# A three-helix minibinder on the N-terminal helical segment of a Bacillota acyltransferase

## The starting design and how it sits

The target is an acyltransferase from Bacillota, and the sequence shown may be one domain of it.

Target sequence: MDWFRLKHTICLCMQSTGFKRADYIRKKKLFRHVGDHCMFMFRKLPLYGDLISIGNNVFFASNVSLVTHDVTHKMLNCYDPDLKLTEYIGCIDIGDNVFVGANTTILYNSRIPSNTIIGANSFVNKKLMDGGVYAGSPVRYICSMEEFLNKRKKYTLQVKRKKSQLSEATIDEAWKQFNALKEKNSGE

The binder is a 66-residue minibinder with three helices.

Starting design: MDPDEQEVKQISAELLRRATSDDNPATTKADQARHKARSLQLLARLAELRRGGSPGARARISRTYG

Modelled complex:
């Protein structure tokens, strides 16, 4: 890792919240664009940040990876020296009002349009045409944002905390709601 | 604060000082190379504390570095 990436990664780690980390990236112009009200849980600076454009109100949960390049050319040029391939690079474009779930990889030449939720453990490897909810590896469309919001509005648990831990009443209600959920067959 | 957690705090402050050294216009490329080398040593020490340090030290490392 060169000094430029190392020093910014150290400084990024020292930002106390994901909101401050996104603001640091925006202020230091480490990406092509970062809008307002973003939250990034990652602490390691992605390579080739000039290939990354992010709009407003974008939340990356834990362990989201932005992959702008591919070094398969190093292996392929050993396989066939006459190929003389160069590094593959590509862009990542993310609109406004986007949530990306934990442990998701976003590959080069991907677009996540505005008003989109990406589920946890997903793989985004293409330019998505429409907003909505996607999940899977690779991602597939699950439902509209409107449908997701309607289901989400039915959630009634009021979260209470005691010294940054969940209250006993909150824990009990959460397990009560869990026990009421319908079991599903493995194919569903 | 226990001694292991105090060491993590001191290392983190030193890492930050070295990471911002380029804000000083007198900083040379030789200075940057020394800052990188020392920062790598300090990160190696943090890795040791993550493996065998006190619970307070390990918690502070996780909050800061992930």
């Amino acid at each position: 890792m060169d000094w430029f990436r190392l020093k910014h990664t150290i400084c990024l780690c020292m930002q106390s919240t994901g909101f401050k980390r996104a603001d640091y990236i925006r202020k230091k112009k480490l990406f092509r664009h970062v809008g307002d009200h973003c939250m990034f849980m990652f602490r390691k600076l992605p390579l080739y940040g000039d290939l990354i454009s992010i709009g407003n109100n974008v939340f990356f949960a834990s362990n989201v990876s932005l992959v702008t390049h591919d070094v398969t050319h190093k292996m392929l040029n050993c396989y066939d020296p006459d190929l003389k391939l160069t590094e593959y690079i590509g862009c990542i474009d993310i609109g406004d009002n986007v949530f990306v779930g934990a442990n998701t990889t976003i590959l080069y030449n991907s677009r996540i349009p505005s008003n989109t939720i990406i589920g946890a453990n997903s793989f985004v490897n293409k330019k998505l045409m429409d907003g909505g909810v996607y999940a899977g590896s690779p991602v597939r469309y699950i439902c509209s944002m409107e449908e997701f919001l309607n289901k989400r509005k039915k959630y009634t648990l009021q979260v209470k905390r005691k010294k940054s831990q969940l209250s006993e009443a909150t824990i009990d209600e959460a397990w009560k709601q869990f026990n009421a959920l319908k079991e599903k067959n493995s194919g569903e | 604060m226990d001694p292991d957690e105090q060491e993590v705090k001191q290392i983190s402050a030193e890492l930050l000082r070295r990471a911002t050294s380029d804000d000083n216009p007198a900083t040379t490329k030789a200075d940057q190379a020394r800052h990188k080398a020392r920062s790598l040593q300090l990160l190696a020490r943090l890795a040791e504390l993550r493996r065998g340090g006190s619970p307070g030290a390990r918690a502070r490392i996780s909050r800061t570095y992930g």

Every structure and every verdict on binding below is computed; none has been measured at the bench.

The binder covers a helical stretch near the start of the target, running from Trp3 to Met14, with help from Met1 and Arg43 in neighbouring loops. From helix 1, binder Leu15 and Ala19 rest against target Ile10, Ala19 also meets target Lys7, and Leu16 lies on target Met14. Binder Asp22 hydrogen-bonds to target Trp3 and forms a salt bridge with target Lys7. From helix 2, binder Gln32, His35 and Lys36 surround target Trp3, Lys36 also hydrogen-bonds to the backbone of target Met1, and Leu40 covers target Leu6. In helix 3, the backbones of binder Arg63 and Thr64 hydrogen-bond to target Arg43, while the side chains of Thr64 and Tyr65 reach target Met14, and Tyr65 also reaches target Cys13.

## Helices 1 and 2 over Trp3, Lys7 and Ile10

The first mutant combines A19F and K36Y. Ala19 is a small residue against target Lys7 and Ile10; Lys36 sits beside target Trp3 and bonds to the backbone of Met1. Together the mutations are predicted to destabilize the complex severely, and the starting design remains the current lead. The model no longer places the binder with confidence, so no new contacts can be read. Phenylalanine may simply be too large for the space alanine fills, but the pair cannot say which mutation matters.

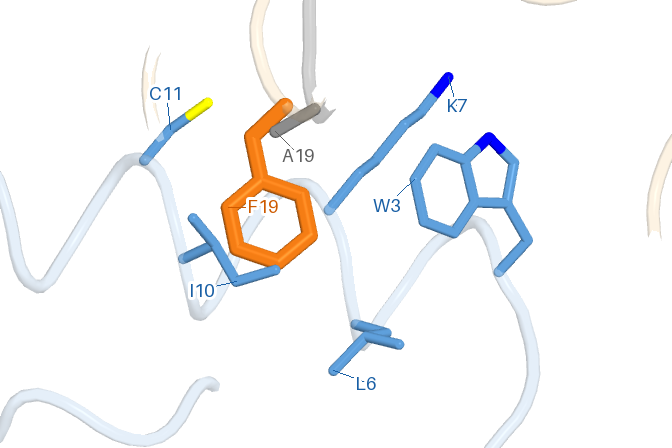
Binder A19F drawn on the earlier pose, with the old side chain in gray, the new one in orange and target residues, including Lys7 and Ile10, in blue. The close-ups each come from a single predicted structure, whose polar contacts are dashed; the text follows the consensus of the predictions, so the two can differ.

The next mutant carries L15M and R63S. Leu15 lies on target Ile10, and Arg63 contributes a hydrogen bond from its backbone to target Arg43. Predicted affinity is far lower, and the current lead stays in place. Again the placement is lost. The contacts don't explain why: methionine is also apolar, and a backbone hydrogen bond does not depend directly on the side chain that was exchanged.

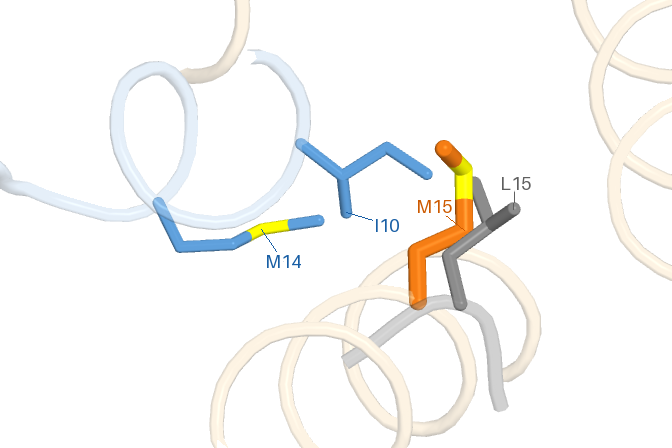
Binder L15M drawn on the earlier pose, near target Ile10 and Met14.

K36Y is then tested by itself, removing the lysine that touches target Trp3 and bonds to the Met1 backbone. The modelled interaction gets much weaker, and the lead is unchanged. This single mutation is enough to cost the model its confident placement, so it could account for the loss seen when it was paired with A19F. Tyrosine is aromatic but lacks lysine's positive charge and long, flexible chain, which is a plausible reason for the loss.

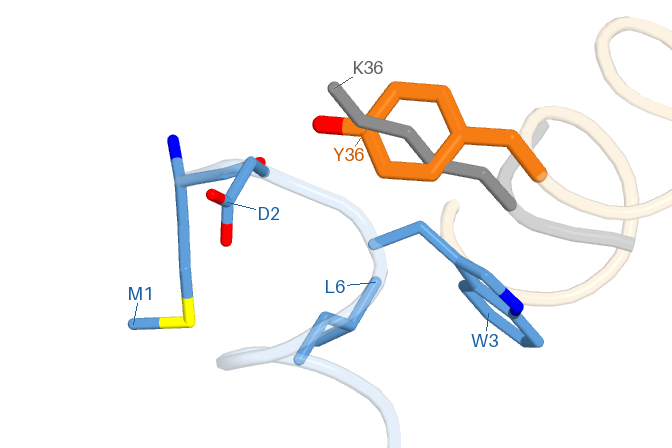
Binder K36Y drawn on the earlier pose, near target Met1 and Trp3.

S21Y and D22E come together in the following mutant. Ser21 only grazes target Trp3, whereas Asp22 holds both a hydrogen bond to Trp3 and a salt bridge to target Lys7. The pair is predicted to destabilize the complex by a wide margin, leaving the current lead as it was. Neither new residue keeps a lasting contact with the target. Glutamate has the same charge as aspartate but is longer, so the change in length may disturb a close-fitting pair; the bulk of Tyr21 could equally be responsible.

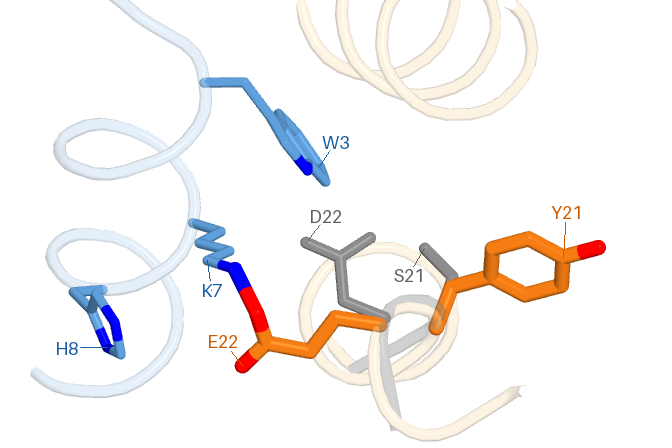
Binder S21Y and D22E beside target Trp3 and Lys7.

## Along helix 1, from Met14 back to Trp3

S12N changes a serine at the edge of the interface, where it makes only marginal contact with target Met14. Predicted affinity is higher, and this mutant becomes the current lead. Asn12 now rests against Met14, and Thr64 gains contact with target Cys13, while Tyr65 gives up its contact with Met14. Asparagine's longer side chain probably reaches Met14 better than serine's.

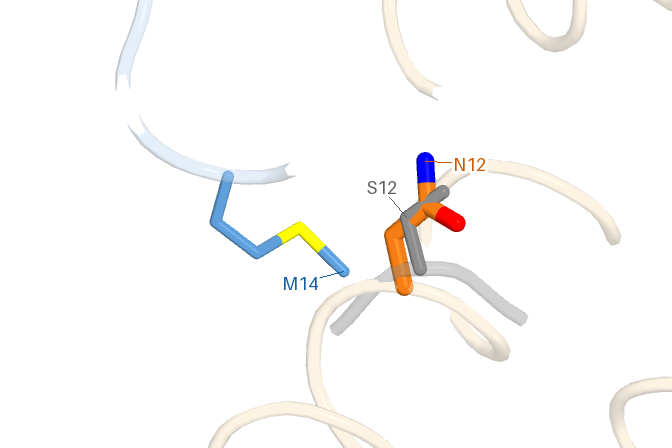
Binder S12N beside target Met14.

On this lead, a triple mutant brings A19D, Q32M and S39F. Ala19 touches target Lys7 and Ile10, Gln32 lies on target Trp3, and Ser39 has only slight contact with Trp3 and Ile10. The modelled interaction becomes drastically weaker, so the S12N design is retained. No dependable placement remains to show new contacts. Aspartate could in principle attract Lys7, but it also puts a charge beside apolar Ile10; the blame cannot be divided among the three mutations.

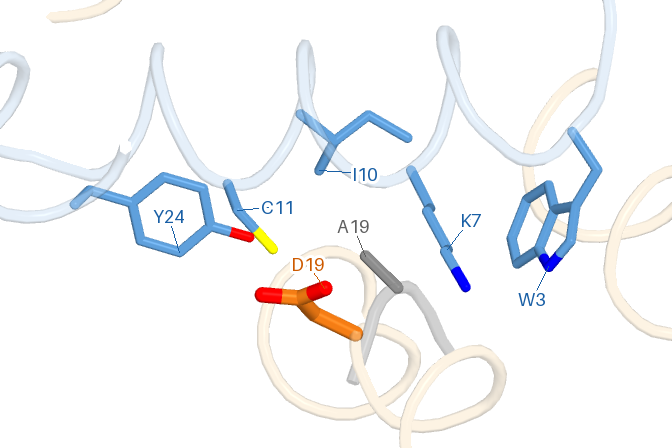
Binder A19D drawn on the earlier pose, near target Lys7 and Ile10.

Another triple mutant has L15Y, R18Y and L40V. Leu15 covers target Ile10, Arg18 sits at the margin of target Trp3, and Leu40 covers target Leu6. Predicted affinity drops steeply, and the lead does not change. The placement is uncertain here too. Two tyrosines add considerable bulk to helix 1, while valine offers Leu6 a smaller apolar surface; either may contribute.

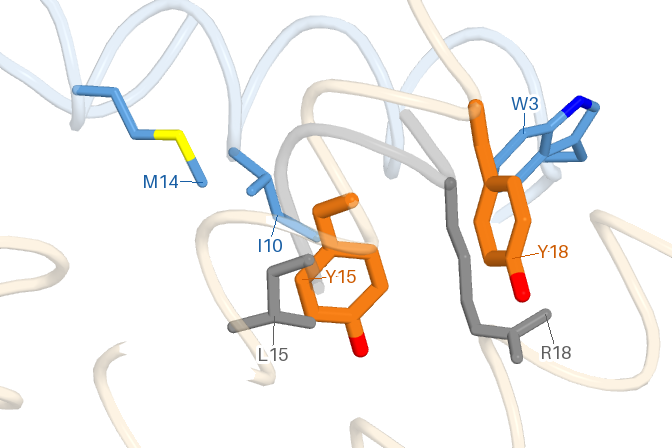
Binder L15Y and R18Y near target Trp3, Ile10 and Met14.

L15N and D22E are combined next, altering the leucine on target Ile10 and the aspartate that hydrogen-bonds to target Trp3 and pairs with Lys7. The complex is predicted to be strongly destabilized, and the current lead stands. With no confident placement, the new contacts are unknown. Asparagine is a polar replacement against an apolar isoleucine, a likely handicap, though D22E may share in the loss.

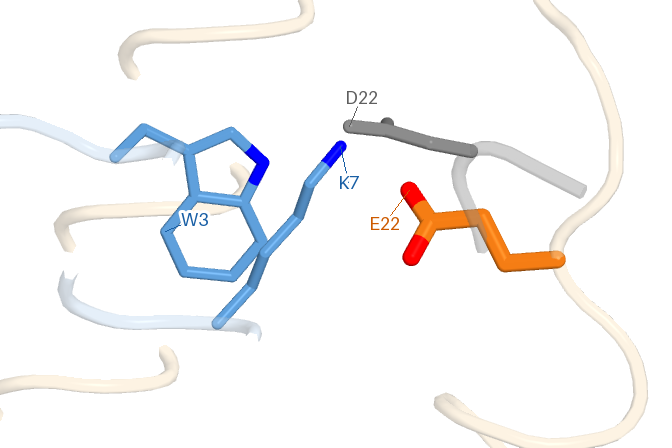
Binder D22E drawn on the earlier pose, near target Trp3 and Lys7.

## Tyr65 and the far end of helix 2

L43P and Y65W form the next pair. Binder Leu43, in helix 2, is only marginally near target Leu6; Tyr65, in helix 3, lies against target Cys13. The modelled interaction gets far weaker, with no change of lead. Once more the binder has no reliable position. Proline tends to break helices, so L43P may damage the binder's own fold; what Y65W does alone is untested.

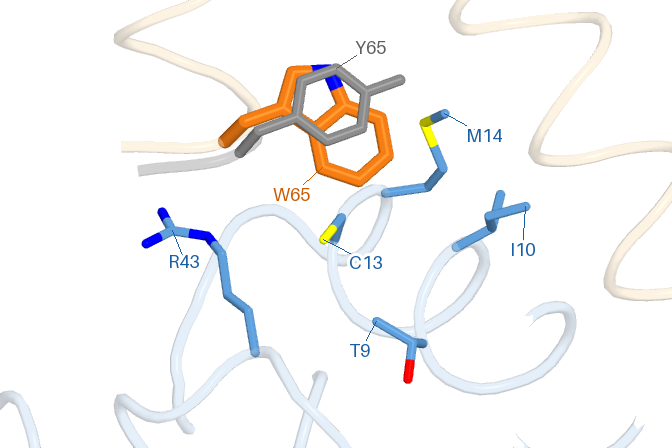
Binder Y65W drawn on the earlier pose, near target Cys13 and Met14.

A47R is a single mutation in helix 2, at an alanine without a lasting target contact. Predicted affinity is much lower, and the lead is kept. The model loses its confident placement, yet the contacts offer no explanation, since the original residue makes none. A large charged side chain might disturb the binder itself, but that is only a guess.

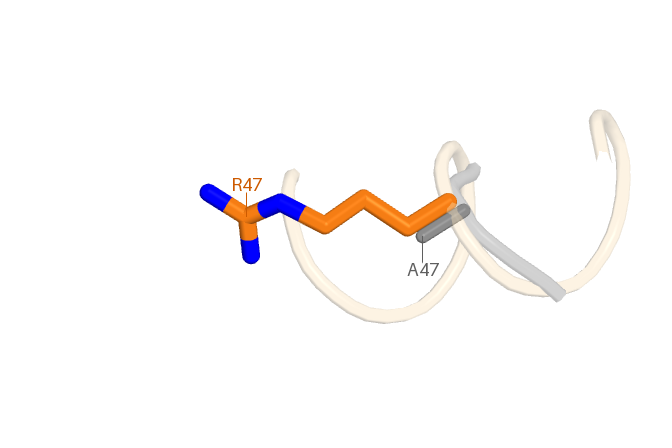
Binder A47R drawn on the earlier pose, with no target residue close enough to show.

## The Trp3 surface, seen from both helices

R18L and S39A are introduced together. Arg18 skirts target Trp3, and Ser39 has marginal contact with Trp3 and Ile10. The pair is predicted to stabilize the complex, and it joins S12N in the new current lead. Leu18 stays at the margin of Trp3, whereas Ala39 now sits firmly against it. Exchanging two polar residues for apolar ones plausibly suits the aromatic Trp3, although the gain belongs to the pair, not to either mutation.

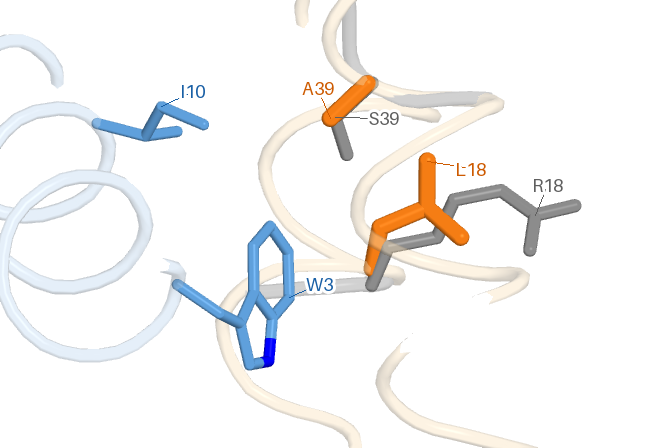
Binder R18L and S39A beside target Trp3 and Ile10.

L15F and Q32L follow, at the leucine on target Ile10 and the glutamine on target Trp3. Predicted affinity falls sharply, so the lead remains. This time the new contacts are visible: Phe15 touches both Ile10 and Met14, and Leu32 still covers Trp3. Elsewhere, Ala19 loses Ile10, Leu40 loses target Leu6, and Thr64 loses Cys13. The larger phenylalanine may push neighbouring residues out of place, gaining one contact at the expense of several.

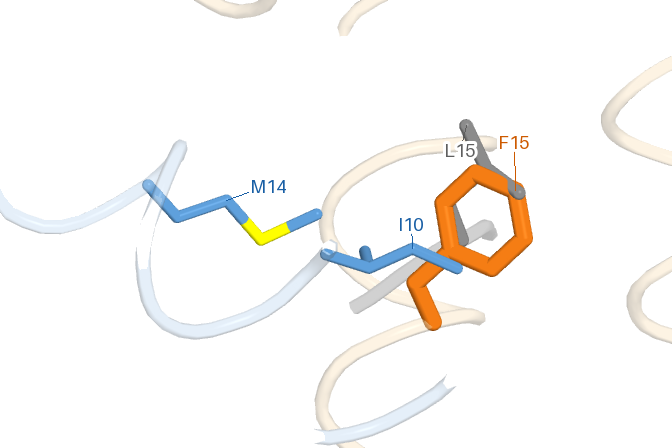
Binder L15F beside target Ile10 and Met14.

The next mutant joins H35N to T64I. His35 rests on target Trp3; Thr64 touches target Cys13 and Met14 and hydrogen-bonds through its backbone to target Arg43. The modelled interaction is essentially unchanged, and the current lead is not replaced. Asn35 still meets Trp3, and Ile64 keeps Cys13 and the backbone hydrogen bond but loses Met14. That bond's survival is reasonable, because it does not rely on the side chain.

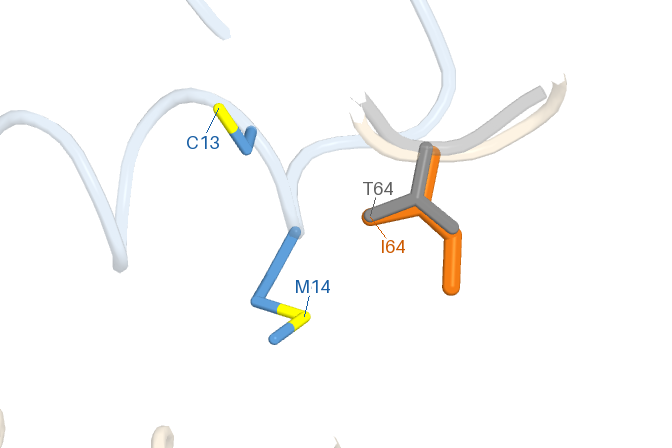
Binder T64I beside target Cys13 and Met14.

## The outer side of helix 2 and the Arg43 edge

Q41E places a negative charge on helix 2 at a residue with no lasting target contact. Predicted affinity stays level, and the lead is the same as before. Glu41 makes no lasting contact either, which fits a position facing away from the interface.

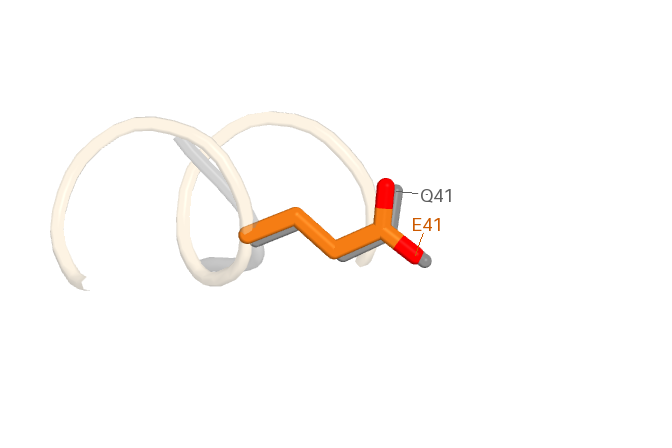
Binder Q41E, with no target residue close enough to show.

H35N returns with L46V and S62R. His35 lies on target Trp3, while Leu46 and Ser62 have no steady target contact. The trio is predicted to stabilize the complex and is adopted as the current lead. Asn35 keeps Trp3, Val46 remains without contact, and Arg62 comes marginally near target Arg43. Leu15 gains Met14; Asp22 loses some side-chain contact with Lys7 but retains the salt bridge. The contacts don't identify the source of the gain: two arginines should not attract by charge, and H35N made no clear difference alongside T64I.

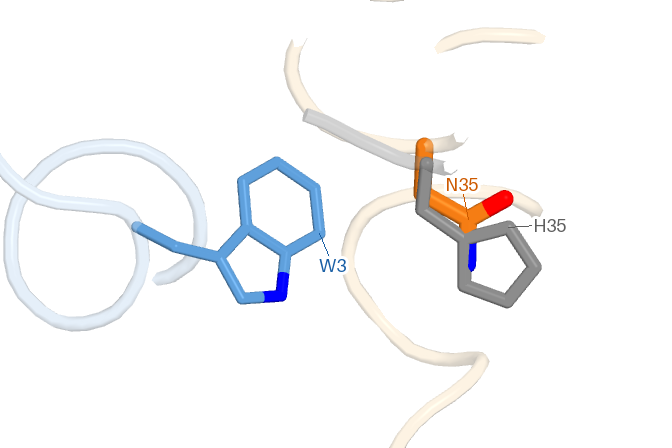
Binder H35N beside target Trp3.

## The resulting design

The best design carries S12N, R18L, H35N, S39A, L46V and S62R, and its predicted affinity is far higher than that of the starting design.

Final design: MDPDEQEVKQINAELLRLATSDDNPATTKADQARNKARALQLLARVAELRRGGSPGARARIRRTYG

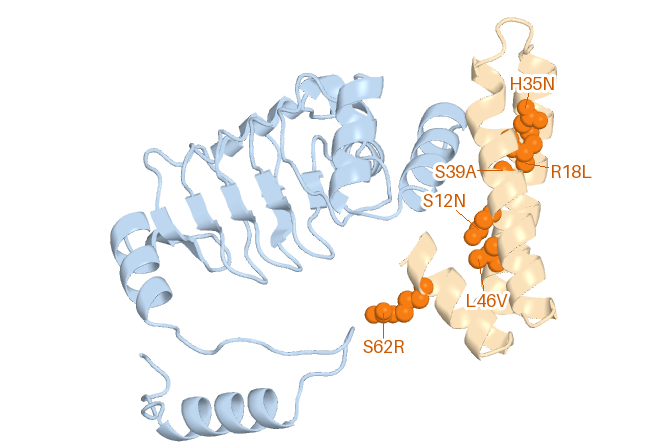
The whole final complex, with the target in pale blue, the binder in pale orange and the side chains that differ from the start as orange spheres.

## What this target wants from a binder

The predictions favor a binder that surrounds target Trp3 while covering the apolar line from Leu6 through Ile10 to Met14. Around Trp3, they favor lysine at 36, the clearest requirement, since K36Y fails alone. Small, apolar Ala39 looks suitable, and asparagine serves at 35. Gln32 is best kept, though its replacements were tested only in company.

Leucine is favored at 15: methionine, tyrosine, asparagine and phenylalanine all appear in much weaker mutants, always with partners. Ala19 is best left small and uncharged, and Asp22 left as the acid facing Lys7, with the same caution. Asn12 is a well-supported choice beside Met14.

Near Arg43, backbone hydrogen bonds from 63 and 64 matter more to the model's contacts than any particular side chain, and Thr64 appears to tolerate isoleucine. Tyr65 is worth retaining, although its replacement was never isolated. The predictions also advise against proline within helix 2 and against arginine at 47: a residue without target contacts is not automatically free to change, even if Gln41 seems to be.